Biochemist: A glutamate in one target loop meets a tyrosine, a serine and an arginine of our antibody Fv. The target is UPF0250 protein M301_2609, from Pseudomonadota.

Target sequence: MADIEPHTAPPLIDFPTDFPIKVMGNTESQFPETVILLIQTIVPTFNPENIESRISSSGKYTSLTCTVRVESQVQLDDIYRLISAHPLVKFAL

Starting Fv: VH: EVQLVQSGAEVKKPGESLKISCKGSGYSFSKDQIGWVRQMPGKGLEWMGYIIQFIEVIRYSEKFKVQVTISADKSISTAYLQWSSLKASDTAMYYCARRDLIKNPNSGYKVWGQGTLVTVSS VL: DIVMTQTPLSLSVTPGQPASISCRSSQSLLYSNGSTLLHWYLQKPGQSPQLLIYEASKRASGVPDRFSGSGSGTDFTLKISRVEAEDVGVYYCMQIRTQPYTFGQGTKVEIK

Predicted structure:
């Protein structure tokens, strides 16, 4: 029952900012590089050294926390749209 | 050493289709941004778009997105630029070029193909 | 689209003398992390473009130190401290700050 229309909660983010994007997918060698390249298509300066990786206790899932320097809500939304559409990405938070 | 080798010059008539190629060697091709640049006779450089095959992303300059198709075949490290129906105004030199985003995300197009001259005339 | 404007469009230089090429962008090429997304290319007669300067001021591998780039924001300069015969060709600035990526019109450098 937490499905509230997002237009009522405008972002209070003060841009530009370093924003942590958490991306979840199945554990495999291509997943981290895929996420890096996807972010880099929107943020040309994204440095992969800013990624924290964690693997689930079962080893089945990998979580990447990508700290991205973002300049606007539109840019941030574009990153999420691109990442979420990719087949290797289960979800992004 | 990284190289991009393009297909040879083409002489075509208006209305014909054409697919030109850009083959990478000596490096992993699929993770690179492979861009296409047009140079009309006596004119400057125009960015047309790019492909990153590894993530299946294709981006076009709005000017070119309905005029050409960019594609790639990862299995043979080859990118393509394709027209379904050539016009005389498509007469130009076409270059492919690569950027390595992961290692240097701020880099320009460092490696360029030798160019493919396309001539479209009646 | 970010418009890139080069001046002059043509330059005739005595060998051994300096040359300077200006590039101005219609919008800032600075990203908020401090990176400047402006590159310079040289296209020698009959050749593919070659990268000279990236990030406004960094020389690409193998480029002689007589080439230097400077500037920030919207105003950029490429300098050749001592022009040599091999430096003839057309120089382009290019921005990759925002798609579509765009080039300046080019500056033709000739030896007189």
């Amino acid at each position: 029952m937490a499905d509230i229309e997002p237009h009522t909660a405008p972002p209070l983010i003060d841009f530009p900012t370093d924003f942590p994007i958490k991306v979840m997918g199945n554990t495999e060698s291509q997943f981290p590089e895929t996420v890096i390249l996807l972010i880099q298509t929107i943020v040309p300066t994204f440095n992969p050294e800013n990624i924290e990786s964690r693997i689930s206790s079962s080893g089945k899932y990998t979580s990447l926390t990508c700290t991205v320097r973002v300049e606007s809500q539109v840019q941030l939304d574009d990153i999420y749209r691109l990442i979420s559409a990719h087949p290797l990405v289960k979800f992004a938070l | 050493e990284v190289q991009l080798v393009q297909s040879g010059a083409e002489v075509k008539k208006p209305g014909e289709s054409l697919k030109i190629s850009c083959k990478g060697s000596g490096y992993s091709f699929s993770k690179d941004q492979i861009g296409w640049v047009r140079q009309m006779p006596g004119k400057g450089l125009e960015w047309m778009g790019y492909i990153i095959q590894f993530i299946e992303v294709i981006r076009y300059s709005e000017k070119f997105k309905v005029q050409v198709t960019i594609s790639a075949d990862k299995s043979i490290s080859t990118a393509y630029l394709q027209w379904s129906s050539l016009k005389a105004s498509d007469t130009a030199m076409y270059y492919c070029a690569r950027r390595d985003l992961i290692k240097n995300p701020n880099s320009g197009y460092k490696v360029w193909g030798q160019g493919t001259l396309v001539t479209v005339s009646s | 689209d970010i418009v890139m404007t080069q001046t002059p469009l043509s330059l005739s230089v005595t060998p051994g003398q300096p040359a300077s090429i200006s590039c101005r962008s219609s919008q800032s090429l600075l990203y908020s992390n401090g990176s400047t997304l402006l590159h310079w290319y040289l296209q020698k007669p009959g050749q593919s473009p070659q990268l000279l300067i990236y990030e406004a001021s960094k020389r690409a591998s193998g480029v002689p130190d007589r080439f230097s780039g400077s500037g920030s924001g919207t105003d950029f300069t490429l300098k050749i401290s001592r022009v040599e015969a091999e430096d003839v060709g057309v120089y382009y600035c290019m921005q990759i700050r925002t798609q579509p990526y765009t080039f300046g019109q080019g500056t033709k450098v000739e030896i007189k």

Structural biologist: Every structure and binding effect here is computed, not measured. That glutamate is E71, which meets light Y31, S32 and R97, while the heavy chain covers the target helix around L37. Antibody residues are marked heavy or light and numbered sequentially along each chain; unmarked residues are the target's.

Biochemist: What does light S32R do to affinity?

Structural biologist: Predicted affinity falls sharply. The serine, in CDR-L1, sits against P16 and hydrogen-bonds to R69 and E71. The mutant has no reliable pose, so I can only infer that arginine is too large. The starting design remains the current lead.

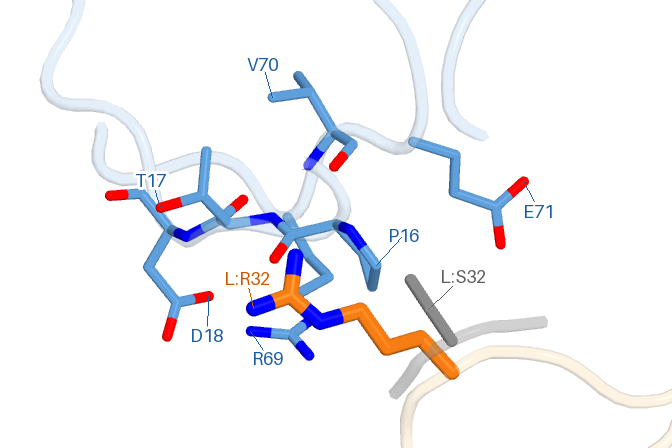
Light S32R overlaid on the earlier pose near P16, R69 and E71, with the old side chain gray, the new orange and target residues blue. The close-ups each come from a single predicted structure, whose polar contacts are dashed; the description keeps to bonds found in a majority of the models.

Biochemist: Would heavy P105F bind less well than the current lead?

Structural biologist: No, it is predicted to bind better, and becomes the lead. The CDR-H3 proline only grazes the target, whereas phenylalanine lies along T45, F46, N47 and P48, probably burying more surface. Heavy I102 also gains a backbone hydrogen bond to Q40.

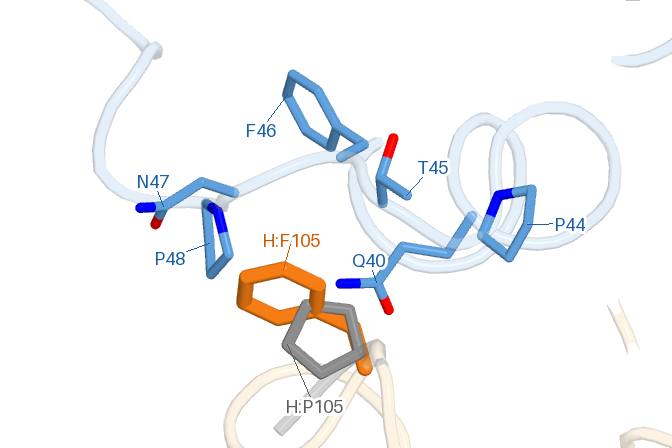
Heavy P105F beside target T45, F46, N47 and P48.

Biochemist: Does the mutant with light S32D and L37F bind less well?

Structural biologist: Yes, far less well by prediction, with no dependable pose. Aspartate may be repelled by E71, the serine's partner, or phenylalanine may crowd T45, where the leucine rests.

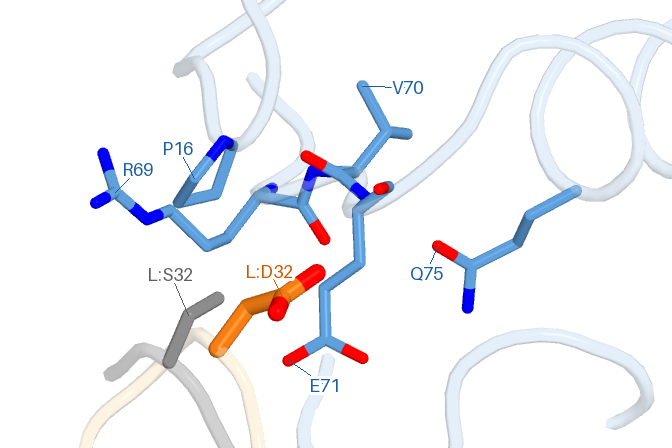
Light S32D overlaid on the earlier pose near target P16, R69 and E71.

Biochemist: Is binding better after heavy L101S and F105P with light N33S and R97F?

Structural biologist: No, it is computed to be much worse, and its placement is uncertain. In the lead, heavy L101 touches target L37, heavy F105 covers T45 through P48, light N33 hydrogen-bonds to T45, and light R97 forms a salt bridge with E71. All change together, so none can be singled out.

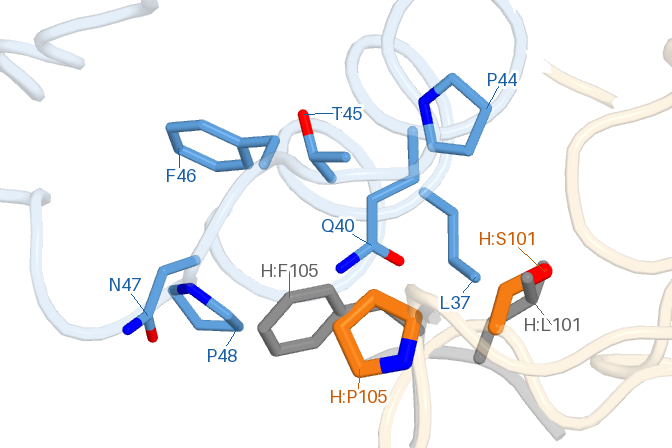
Heavy F105P and L101S with target L37, Q40 and P44 through P48.

Biochemist: Is binding preserved, improved or reduced following light S32Q and Q99H?

Structural biologist: Greatly reduced, the prediction says, with no trustworthy pose. Light Q99 only skims T41, so I suspect the loss of serine's close fit against P16 and E71. Glutamine can hydrogen-bond too, but may be too long.

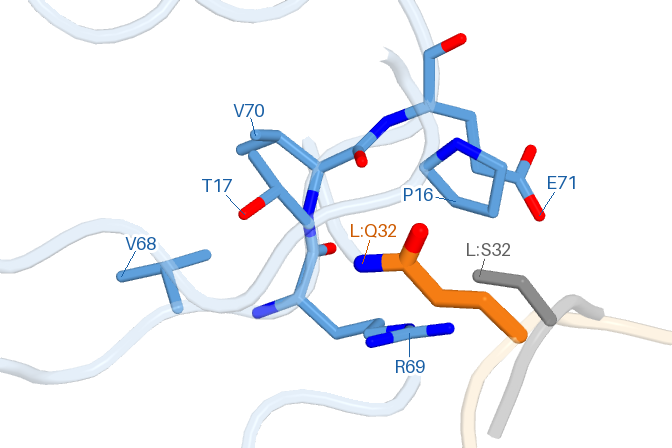
Light S32Q overlaid on the earlier pose near target P16, R69 and E71.

Biochemist: Is the mutant with heavy N106D and light S35F a stronger or weaker binder?

Structural biologist: Stronger, as modelled, and both substitutions carry forward. Light F35 rests on T45, which serine hardly reaches, while heavy D106 gives up the asparagine's faint contact with P44 and T45. The added packing is a plausible cause, though it is not isolated.

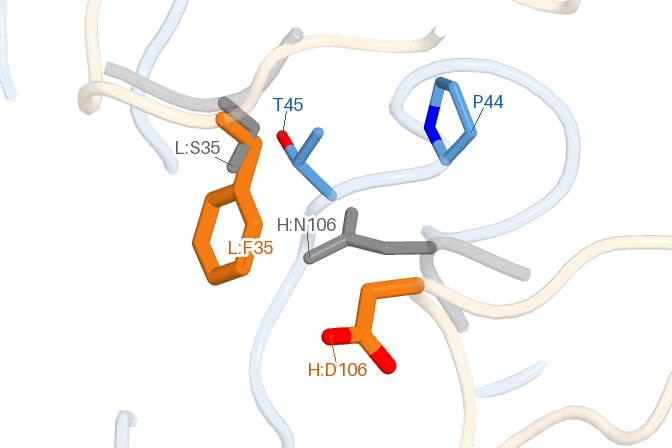
Light S35F and heavy N106D near target P44 and T45.

Biochemist: How do heavy I102Y and light Y31D affect affinity?

Structural biologist: Predicted affinity drops steeply. Heavy Y102 still touches the helix at E33, I36 and L37 but loses the backbone bond to Q40. Light Y31 lies against V43, T45, R69 and E71, hydrogen-bonding to Q75 and the R69 backbone; aspartate reaches only T45. Either loss could matter.

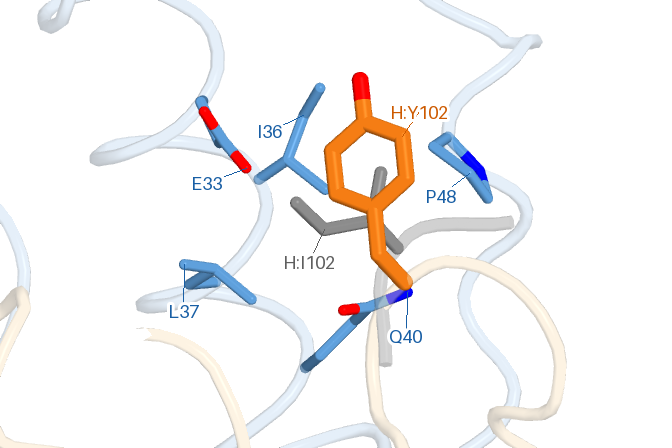
Heavy I102Y beside target E33, I36, L37 and Q40.

Biochemist: Would heavy F105P with heavy D106T bind less well?

Structural biologist: No, it is expected to bind better, and takes the lead. The restored proline trades the ring's loop contacts for Q40, while threonine reaches T45. Light Y31 and light L37 gain P44, and light N33 settles against T45. The value of heavy F105 apparently depends on its neighbours.

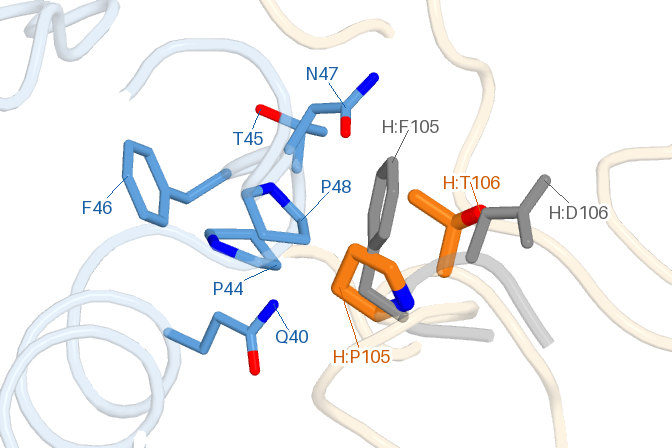
Heavy F105P and D106T near target Q40, P44, T45 and P48.

Biochemist: Does heavy I55L with light F35Y bind less well?

Structural biologist: Yes, modelled binding is much weaker. Leucine keeps target T34, L37 and L38 and adds a backbone hydrogen bond to H86; tyrosine keeps T45. New contacts appear at T41, D78 and L82, but heavy L101 loses target L37, and heavy I102 loses E33 and I36. Perhaps CDR-H3's looser hold on the helix outweighs the gains.

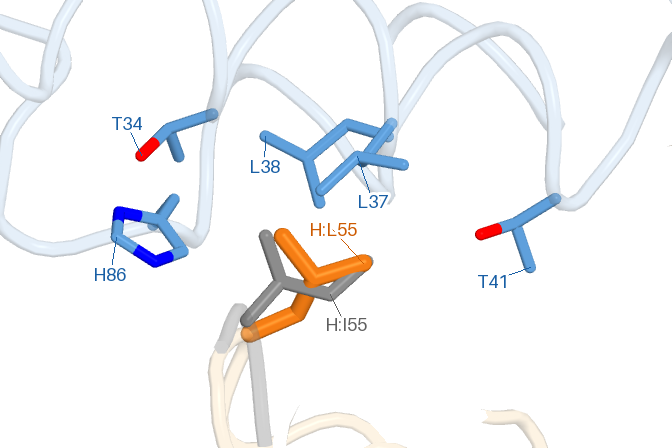
Heavy I55L among target T34, L37, L38 and H86.

Biochemist: Is binding better after heavy I52L with light Y31T, L37A and R97N?

Structural biologist: No, it is predicted to be far worse, without a credible pose. Heavy I52 is marginal to the interface. The light substitutions seem likelier causes, removing the tyrosine's broad contacts, the leucine against P44 and T45, and the charge paired with E71.

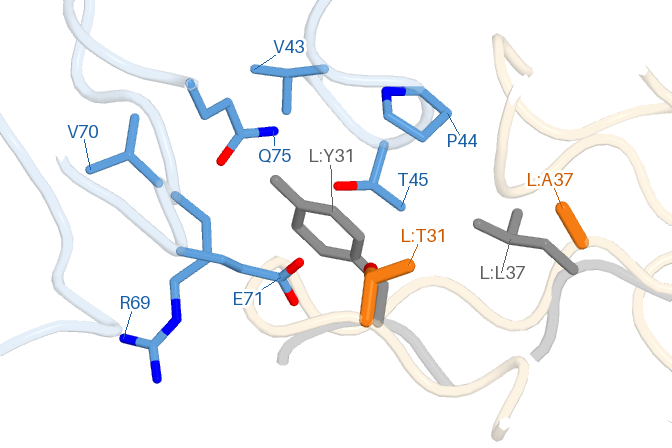
Light Y31T and L37A overlaid on the earlier pose near target P44, T45, R69 and E71.

Biochemist: Is binding preserved, improved or reduced following heavy F54L, L101T and I102L with light F35N?

Structural biologist: Improved, by prediction, making this the current lead. Heavy T101 exchanges packing against target L37 for side-chain and backbone hydrogen bonds to Q40, whose amide suits a hydroxyl partner. Heavy L102 keeps the helix packing but loses its Q40 bond. Heavy L54 retains target Q30 and L37 while releasing E33 and T34, and light N35 still meets T45. The credit belongs to the set.

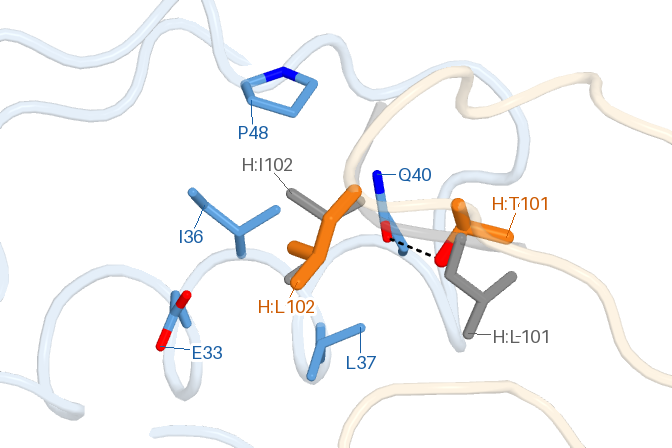
Heavy I102L and L101T beside target E33, I36, L37 and Q40.

Biochemist: Do heavy K31R and Y50H with light Y31D and N33Y make a stronger or weaker binder?

Structural biologist: Much weaker, as computed. Heavy R31 keeps the E33 salt bridge, and heavy Y50 has little contact to lose. Light D31 again reaches only T45, and light S32 loses P16 and some hydrogen bonding. Light Y33 swaps a bond to T45 for one to the R69 backbone, apparently without making up the loss.

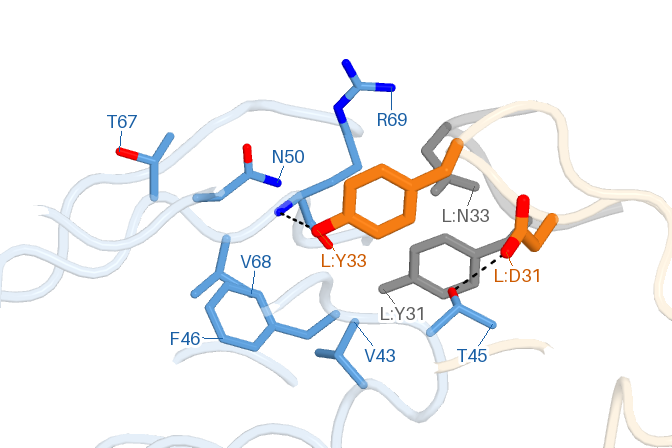
Light Y31D and N33Y near target V43, T45, F46 and R69.

Biochemist: What is the effect of heavy V57I, L102I and T106L with light N33D?

Structural biologist: Nothing discernible in predicted affinity, so the lead stays. Heavy I57 gains packing against T41 and L82, and the other positions keep their partners, suggesting some tolerance there.

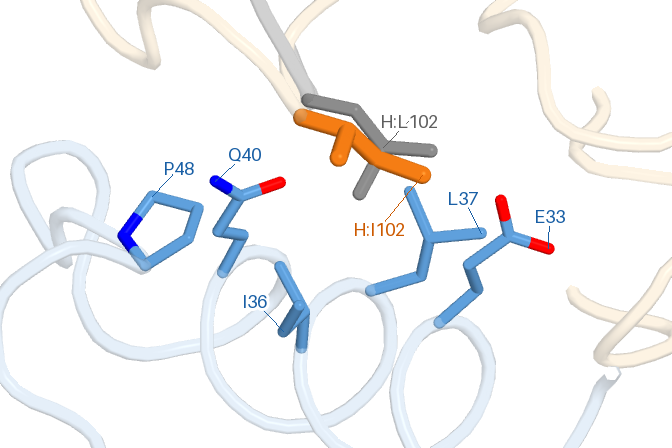
Heavy L102I beside target E33, I36 and L37.

Biochemist: Would heavy V57I with heavy T101L bind less well?

Structural biologist: No, about as well in the model, and the lead is unchanged. Heavy I57 only brushes the target. Leucine loses threonine's side-chain bond to Q40 but keeps the backbone bond and lies against target L37 and Q40, plausibly an even trade.

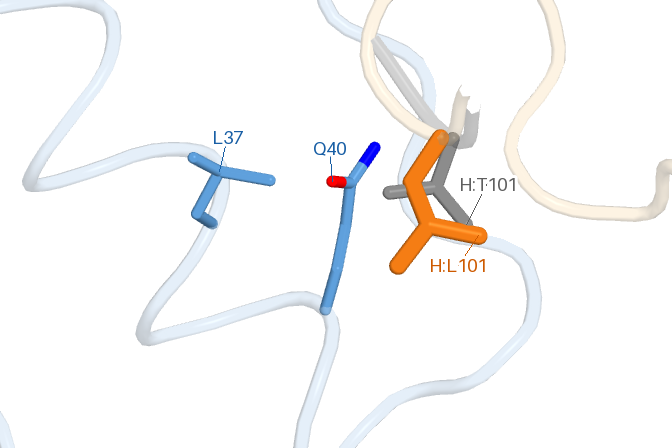
Heavy T101L with target L37 and Q40.

Biochemist: Does heavy L54F with heavy I55L bind less well?

Structural biologist: Yes, predicted binding is weaker. Phenylalanine adds T34, and leucine keeps target T34, L37 and L38, so the contacts don't explain it. Both mutants carrying heavy I55L lose ground, which may reflect a preference for isoleucine's shape.

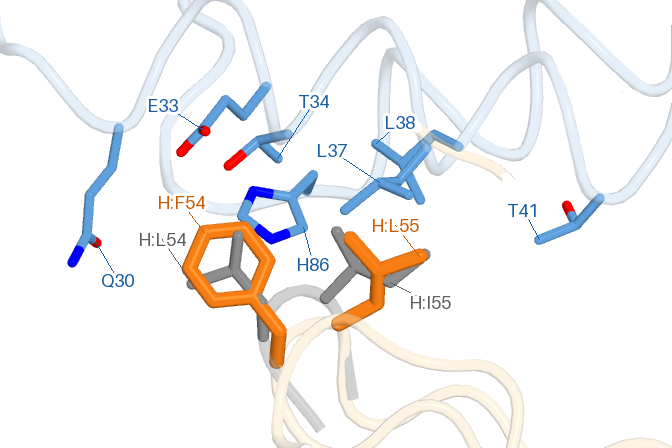
Heavy I55L and L54F near target Q30, T34, L37 and L38.

Biochemist: Is binding better after heavy D100E and light N35S?

Structural biologist: Not better; it is predicted to be about the same, and neither is kept. Neither acidic residue holds a steady target contact. Serine mostly withdraws from T45, as do heavy T106 and the hydrogen bond from light N33, so some contacts there seem dispensable.

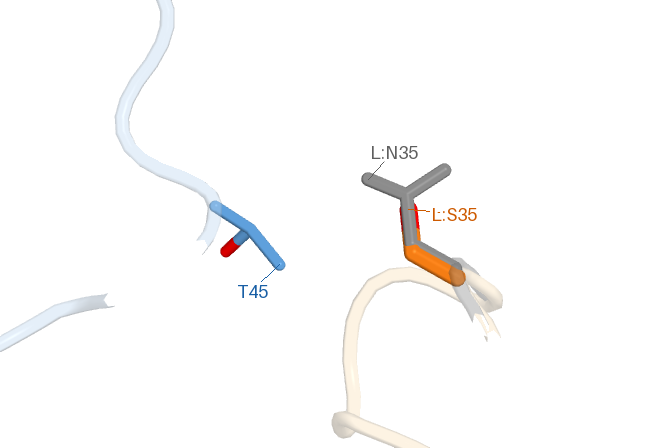
Light N35S beside target T45.

Biochemist: Which design comes out best overall?

Structural biologist: The one carrying heavy F54L, L101T, I102L and N106T with light S35N. It is predicted to bind far better than the start, with a confidently modelled interface.

Final Fv: VH: EVQLVQSGAEVKKPGESLKISCKGSGYSFSKDQIGWVRQMPGKGLEWMGYIIQLIEVIRYSEKFKVQVTISADKSISTAYLQWSSLKASDTAMYYCARRDTLKNPTSGYKVWGQGTLVTVSS VL: DIVMTQTPLSLSVTPGQPASISCRSSQSLLYSNGNTLLHWYLQKPGQSPQLLIYEASKRASGVPDRFSGSGSGTDFTLKISRVEAEDVGVYYCMQIRTQPYTFGQGTKVEIK

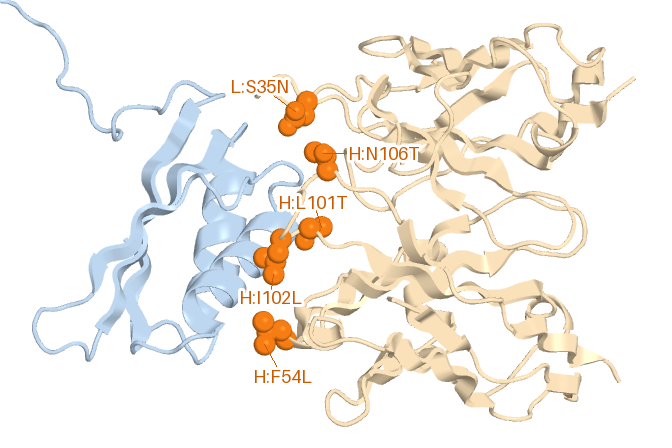
The final complex, with the target pale blue, the binder pale orange and side chains that differ from the start as orange spheres.

Biochemist: What does this target want from a binder?

Structural biologist: Around E71, the predictions favor an aromatic, hydrogen-bonding light Y31, a small polar light S32 and a positive light R97, although only the serine is ever changed alone. Along the helix, they favor aliphatic side chains at heavy 54, 55 and 102 against target L37, with a positive heavy 31 facing E33. Heavy 101 can be threonine or leucine, either bonding to Q40 through the backbone. Around T45 there is more freedom: threonine or leucine at heavy 106, asparagine or aspartate at light 33, and asparagine or serine at light 35.

They argue against enlarging light S32 or shrinking light Y31 and, less certainly, against neutralizing light R97 or putting leucine at heavy 55. Extra contacts alone do not ensure better predicted binding, especially when the hold on the helix or the E71 loop loosens.